An arginine stands among the leucines on the helical surface of this target, a tetratricopeptide repeat protein from Nitrospira sp., offering a binder both a positive charge and a long flank to lie against. All structures and binding effects here are computed predictions, and they may be mistaken.

Target sequence: MTIKNGDAPDNISCVNRLTIQDCLERLRQLTDTLALCPTDIITRCELAALLERLGQHEEALANWNAALSSQPNNLMAREGSARCRQWMGRSLQFPS

Starting nanobody: QVQLQESGGGLVQPGGSLRLSCAASGSIFSIFLMGWYRQPPGKQREWVATIFSSGSIVYADSVKGRFAISRDNAKNTVYLQMNDLKPEDTAVYYCNAISASSSSWGQGTQVTVSS

In silico complex, binder last:
């Protein structure tokens, strides 16, 4: 879906819109960067966040945890790991 | 590290069907997603469909309802079933895989839809 906005008064509230195609292209770029620099925490966290935005919580969790392996006190990765674990726990957690 | 080989392209009349295959080999354990792109004559490559390792599927609007992506994990192969083909579906179709260690492209397979 493509939307054109001709009015300027909402420039402050404008948000970059990412299509699924844009997200897939960004995923590719991030993985290529990580192939060269596997311990790049900033890139690892961006990859995890993008996977989470795409609803890929298991894969996002793996990447948040990879960031924590390099930098255990990284706040963003701790929060991301916790969110993904909670999501997955809700899906799997049925009292026995 | 991941090698991809497409097959199944060919010449088909409008309204017809084709099934494309993309076999993955090499370092396949950490593939996040596989998908299909196409490059029409004289145009830029455009996204068609993606299947994530989770099983989630997304399609470009132009093919939704006509194309179906699926995956056979035992064969490490992704399929694109293309139905109700139109002349504008004519393109080289490329398979793509994104993994934890790299992204990979196949060499492409030609699909031609012509009367």
């Amino acid at each position: 879906m493509t939307i054109k906005n001709g009015d300027a008064p909402d420039n402050i509230s404008c948000v970059n819109r990412l299509t699924i195609q844009d997200c897939l292209e960004r995923l590719r770029q991030l993985t290529d960067t990580l192939a060269l620099c596997p311990t790049d925490i900033i890139t690892r966290c961006e990859l995890a966040a993008l996977l989470e935005r795409l609803g890929q919580h298991e894969e996002a969790l793996a990447n948040w945890n990879a960031a924590l392996s390099s930098q255990p006190n990284n706040l963003m990765a701790r929060e991301g790991s916790a969110r993904c674990r909670q999501w997955m726990g809700r899906s799997l957690q049925f009292p026995s | 590290q991941v090698q991809l080989q497409e097959s199944g392209g060919g010449l088909v009349q409008p309204g017809g069907s084709l099934r494309l295959s993309c076999a993955a080999s090499g370092s396949i354990f950490s593939i996040f997603l596989m998908g299909w792109y196409r490059q029409p004559p004289g145009k830029q490559r455009e996204w068609v469909a993606t299947i994530f390792s989770s099983g989630s599927i997304v399609y470009a609007d132009s093919v939704k309802g006509r194309f179906a992506i699926s995956r056979d994990n035992a064969k490490n192969t992704v399929y694109l079933q293309m139905n109700d083909l139109k002349p504008e579906d004519t393109a080289v179709y490329y398979c793509n895989a994104i993994s934890a260690s790299s992204s990979s492209w196949g060499q492409g397979t030609q699909v031609t839809v012509s009367s």

Numbering runs sequentially along each chain, without an antibody scheme. The nanobody meets that arginine, target Arg28, with Ile98 and Ser103 in CDR3 and Trp105 in the framework. Every change is made in the binder and compared with the working design, the best so far.

## Round 1

What does p.Ser102Gln do in CDR3?

Result: It is predicted to be harmful. Serine grazes target Thr31, Asp32 and Ala35, while glutamine brushes only the first two. The longer side chain seems to add bulk without finding a partner.

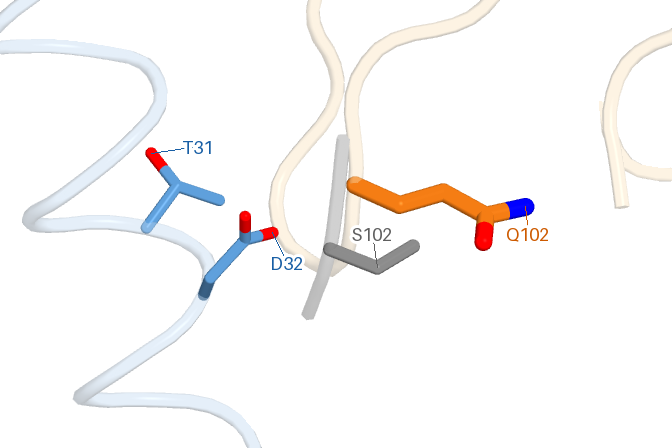
Binder p.Ser102Gln beside target Thr31 and Asp32, with the old side chain gray, the new one orange and target residues blue. Only one of the repeated predictions is pictured each time, with dashes for its possible hydrogen bonds; the text counts only contacts that most of the models share.

## Round 2

How does p.Phe52Leu fare in CDR2?

Result: The modelled interface deteriorates sharply. Phenylalanine rests against target Leu54 and Gln56, but with leucine the binder cannot be placed reliably. The broad ring probably supplies a surface that a branched side chain cannot match.

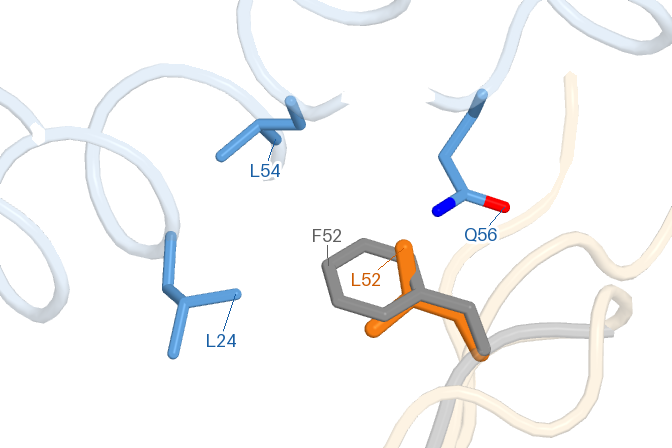
Binder p.Phe52Leu with target Leu24, Leu54 and Gln56.

## Round 3

What follows from p.Phe32Leu in CDR1 with p.Ser54Arg in CDR2?

Result: The pair scores below the working design. Leucine keeps the ring's contacts with target Leu51 and Glu59 but loses Thr31 and Leu47. Arginine trades a hydrogen bond to target Gln56 for a salt bridge with Glu58. Either change could be responsible.

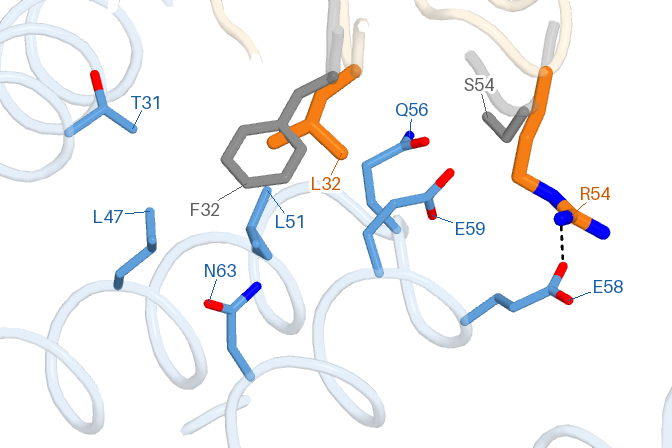
Binder p.Phe32Leu and p.Ser54Arg with target residues including Leu47, Leu51, Gln56 and Glu58.

## Round 4

What about p.Thr50Ile in CDR2 with p.Ser101Thr in CDR3?

Result: Together they are predicted to be harmless, with no real gain. Isoleucine lies against target Leu24 as threonine did, position 101 still skims target Ala35, and binder Tyr37 now meets target Arg28. The starting design stays in place.

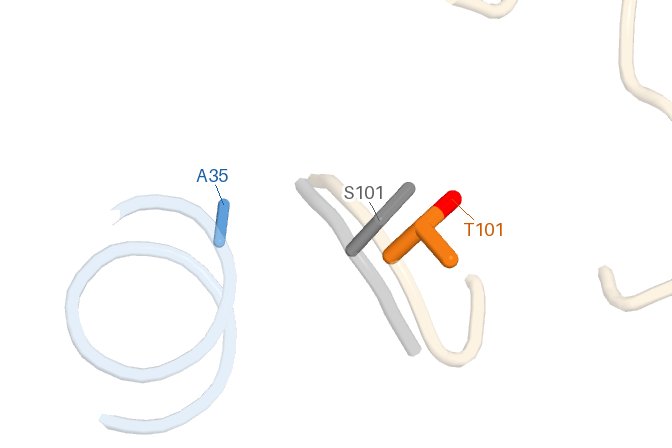
Binder p.Ser101Thr near target Ala35.

## Round 5

How do p.Ser54Thr and p.Ser101Pro perform together?

Result: The modelled interface deteriorates. Threonine preserves the hydrogen bond to target Gln56, and proline settles against target Ala35, adding a bond between the backbones. These contacts leave the decline unexplained.

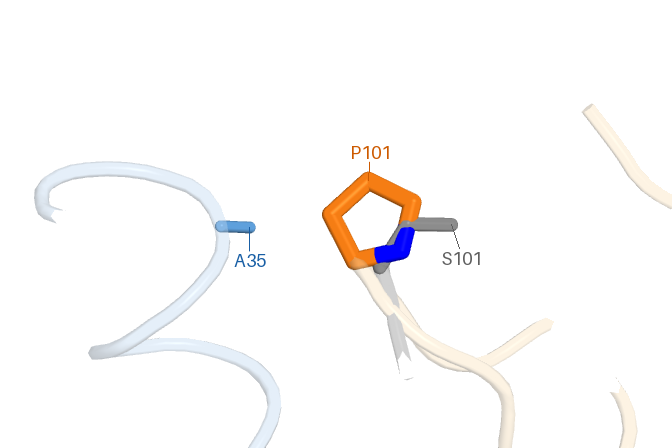
Binder p.Ser101Pro near target Ala35.

## Round 6

What happens with p.Ser102Gly?

Result: The change is predicted to be helpful and enters the working design. Glycine makes the same light contacts as serine with target Thr31, Asp32 and Ala35. The benefit may therefore come from reduced crowding or a freer backbone.

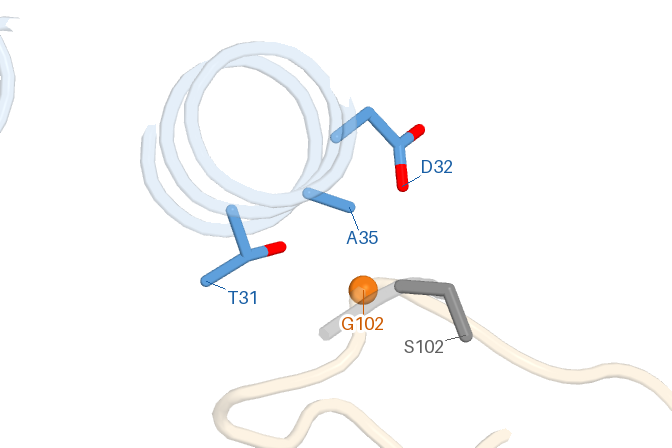
Binder p.Ser102Gly with target Thr31, Asp32 and Ala35.

## Round 7

What is the effect of p.Gly102Asp?

Result: This variant scores below the working design. The binder shifts, position 102 leaves target Ala35, and the backbone of binder Ser103 loses its hydrogen bond to target Asp32. Added bulk and a negative charge near that aspartate are plausible causes.

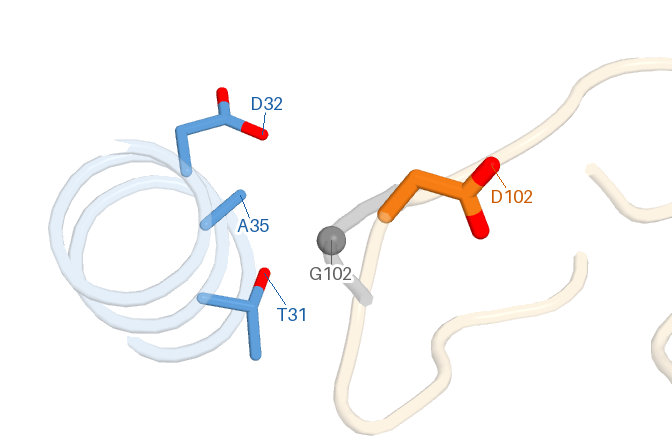
Binder p.Gly102Asp with target Thr31, Asp32 and Ala35.

## Round 8

Where does p.Ser54Asn with p.Ile98Gln lead?

Result: The modelled interface improves, and both changes are kept. Asparagine retains the hydrogen bond to target Gln56 and adds one to the Gly55 backbone. Glutamine gives up isoleucine's packing with target Leu27 and Thr31, but stays against Arg28 and bonds to its backbone. Both amides find new partners and the binder shifts, so the credit cannot be divided.

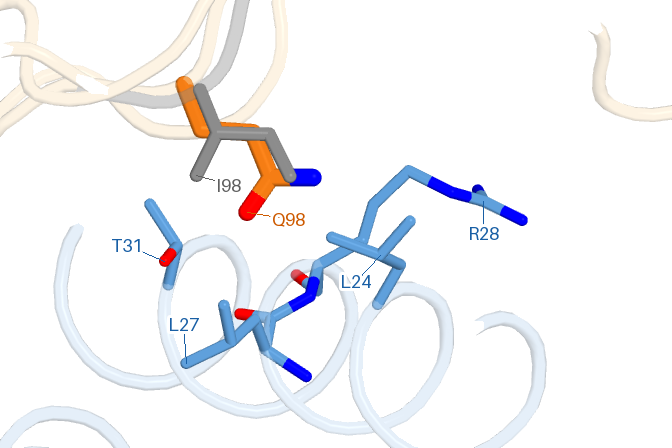
Binder p.Ile98Gln with target Leu24, Leu27, Arg28 and Thr31.

## Round 9

What do p.Ser99Met and p.Ala100Pro do in CDR3?

Result: They are predicted to be very harmful. Position 99 still only grazes target Thr31, and proline brushes Thr31 as well as the Ala35 that alanine touched. Such faint contacts explain little, though proline may constrain the loop unfavorably in this setting.

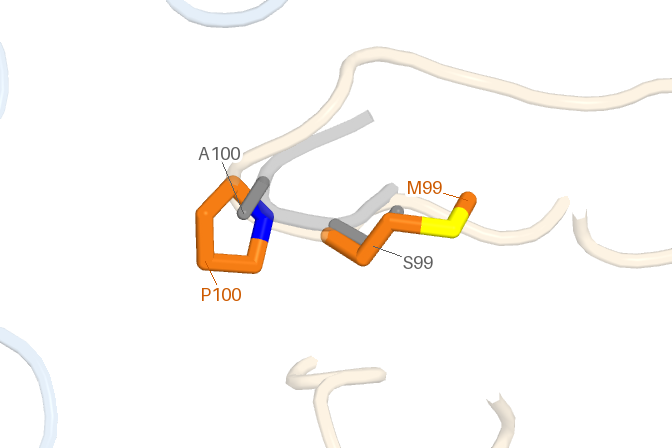
Binder p.Ala100Pro and p.Ser99Met, with no target residue near enough to be drawn.

## Round 10

How does the combination of p.Asn54Gly, p.Tyr59Leu, p.Ser101Leu and p.Ser103Gly fare?

Result: It scores far below the working design. Gly103 loses serine's packing with target Arg28 and its hydrogen bonds to Asp32. Gly54 exchanges bonds to target Gly55 and Gln56 for a backbone bond to Glu59. Leu101 merely skims target Ala35, and binder position 59 has no stable contact either way. Lost polar contacts may matter most, although binder Gln98 gains a bond to target Thr31.

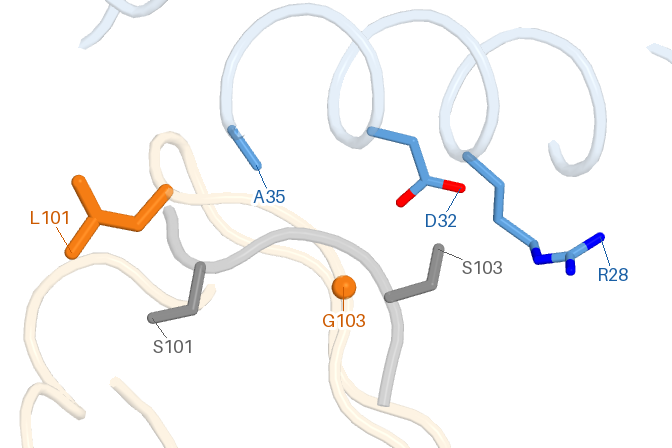
Binder p.Ser103Gly and p.Ser101Leu with target Arg28, Asp32 and Ala35.

## Round 11

What comes of p.Ser99Thr with p.Ser103Asp?

Result: The modelled interface deteriorates. Aspartate forms a salt bridge with target Arg28 but loses the hydrogen bonds to Asp32, which may repel it. Binder Trp105 also leaves the arginine. Thr99 remains marginal, and a new bond from binder Ser53 to target Glu59 apparently does not compensate.

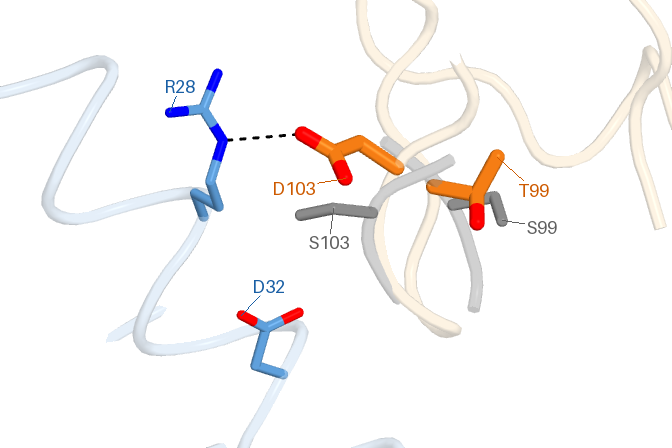
Binder p.Ser103Asp and p.Ser99Thr with target Arg28 and Asp32.

## Round 12

And p.Ser99Met with p.Ser103Gln?

Result: This pairing is predicted to be harmful. Glutamine lies against target Arg28 without serine's bonds to Asp32, and binder Trp105 again loses the arginine. Met99 hardly reaches target Thr31, so little seems to offset those losses.

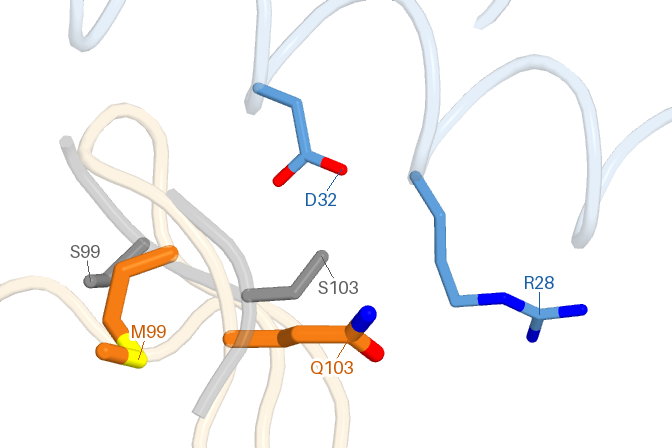
Binder p.Ser103Gln and p.Ser99Met with target Arg28 and Asp32.

## Round 13

What happens when p.Ser99Met, p.Ala100Pro, p.Ser101Leu and p.Ser103Gln come together?

Result: The set scores above the working design and is carried forward. Leu101 packs against target Leu34 and Pro38, where serine only skimmed Ala35. Gln103 now hydrogen-bonds to both target Arg28 and Asp32, and Gly102 gains a backbone bond with target Thr31. Pro100 lightly touches a wider patch, including target Leu47, while Met99 stays peripheral. Each change has appeared in a losing variant, which suggests that together they reshape the loop.

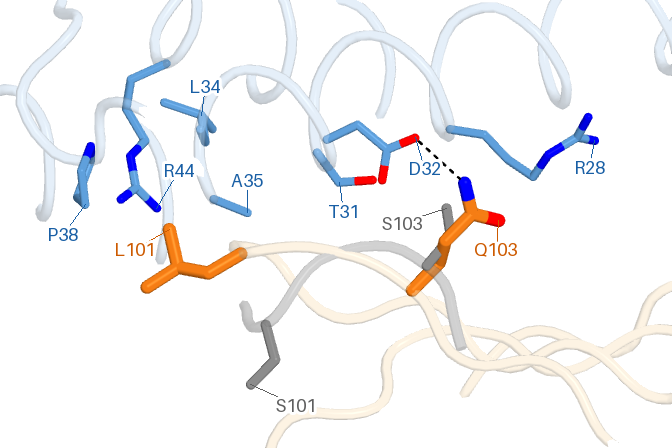
Binder p.Ser103Gln and p.Ser101Leu with target residues including Arg28, Asp32, Leu34 and Pro38.

## Round 14

What is the outcome of p.Asn54Ser with p.Pro100Ile?

Result: The modelled interface deteriorates greatly. Serine keeps the hydrogen bond to target Gln56. Isoleucine packs against target Leu47 but drops proline's light contacts with Thr31, Leu34, Arg44 and Asn63. This version of the loop may need proline's rigidity, though neither change is tested alone.

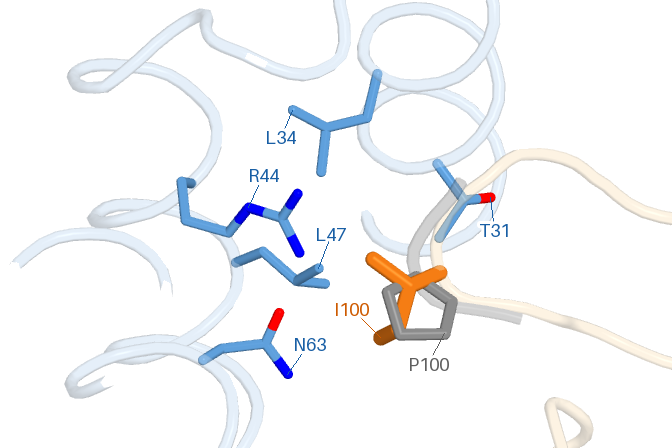
Binder p.Pro100Ile with target Thr31, Leu34, Arg44, Leu47 and Asn63.

## Round 15

How do p.Phe32Leu and p.Leu101Phe fare?

Result: A strongly harmful effect is predicted. Leu32 loses target Thr31, and Phe101 abandons target Leu34 and Pro38, perhaps because its ring fits poorly. Binder Tyr37 loses its hydrogen bond to target Arg28, Gln98 its packing there, and Gln103 its bond to target Asp32.

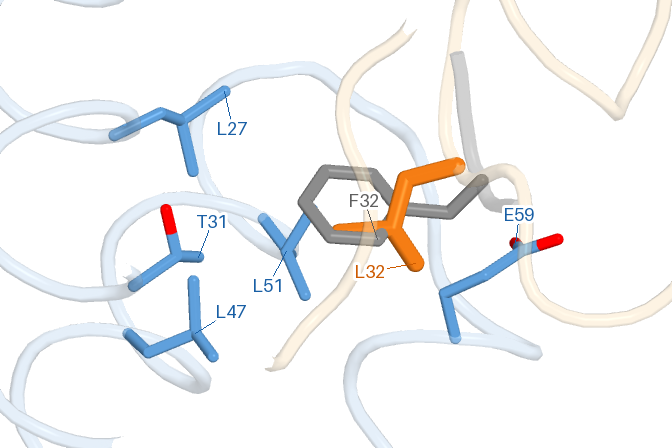
Binder p.Phe32Leu with target Leu27, Thr31, Leu47, Leu51 and Glu59.

## Round 16

What does p.Phe52Leu do alongside p.Gly102Leu?

Result: The variant scores far below the working design. No dependable placement emerges, so neither the ring's packing with target Leu54 and Gln56 nor glycine's bond to target Thr31 has a clear replacement. Leu52 alone had this effect in round 2, leaving the role of Leu102 uncertain.

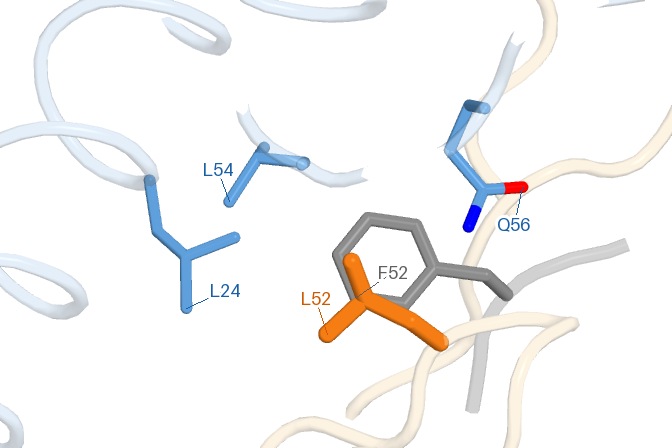
Binder p.Phe52Leu with target Leu24, Leu54 and Gln56.

## Round 17

What about p.Phe52Leu with p.Gln103Gly?

Result: The modelled interface deteriorates severely. Leucine does reach target Leu54 and Gln56 here, but glycine gives up glutamine's packing and hydrogen bonds with target Arg28 and Asp32. New contacts from binder Phe32 to target Leu27, and from binder Ser53 and Asn54 to target Gln56, seem insufficient.

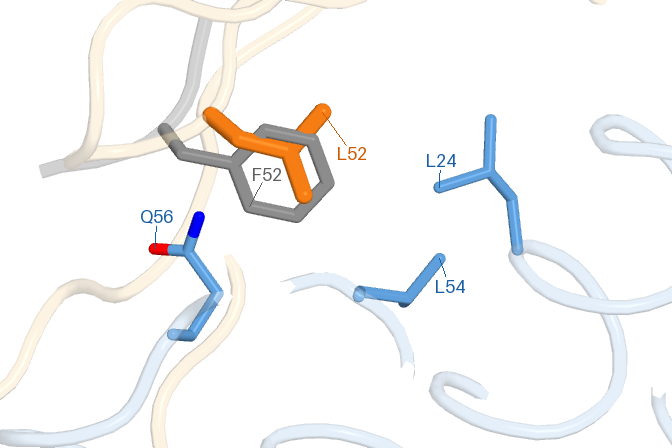
Binder p.Phe52Leu shown with target Leu24, Leu54 and Gln56.

## The final design

The best design comes from round 13 and scores far above the start, with a confidently predicted interface. It carries p.Ser54Asn, p.Ile98Gln, p.Ser99Met, p.Ala100Pro, p.Ser101Leu, p.Ser102Gly and p.Ser103Gln.

Final sequence: QVQLQESGGGLVQPGGSLRLSCAASGSIFSIFLMGWYRQPPGKQREWVATIFSNGSIVYADSVKGRFAISRDNAKNTVYLQMNDLKPEDTAVYYCNAQMPLGQSWGQGTQVTVSS

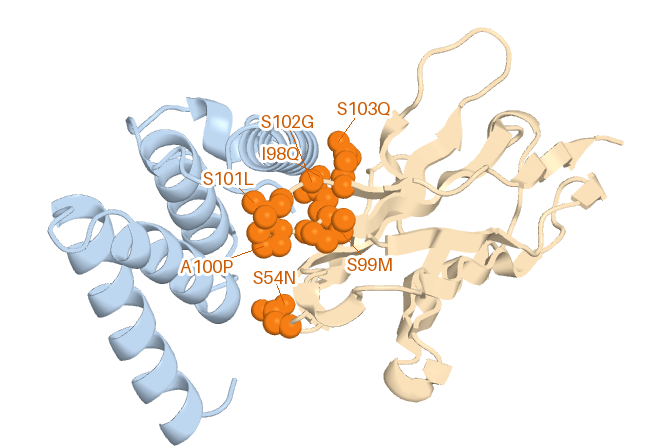
The final complex, with the target pale blue, the binder pale orange and side chains that differ from the start as orange spheres.

## What the target wants

The predictions favor an aromatic ring at binder position 52, against target Leu54 and Gln56. They also lean toward Phe32 over target Thr31, Leu51 and Glu59, although it is never changed alone. Binder Trp47, Thr50 and Val58 cover the patch formed by target Ile20, Gln21 and Leu24.

Around target Arg28 and Asp32, the favored partners are uncharged and able to hydrogen-bond: binder Gln103 engages both, while Tyr37, Gln98 and Trp105 pack around the arginine. Binder Asn54 similarly serves target Gln56. CDR3 does best with glycine at 102, and with Pro100 and Leu101 as part of the full round 13 set, which brings the leucine against target Leu34 and Pro38.

The predictions argue against leucine at binder position 52, bulk at 102, glycine at 103 and acidic side chains near target Asp32. They also caution against trusting a new salt bridge on its own, or judging a CDR3 change apart from its neighbors.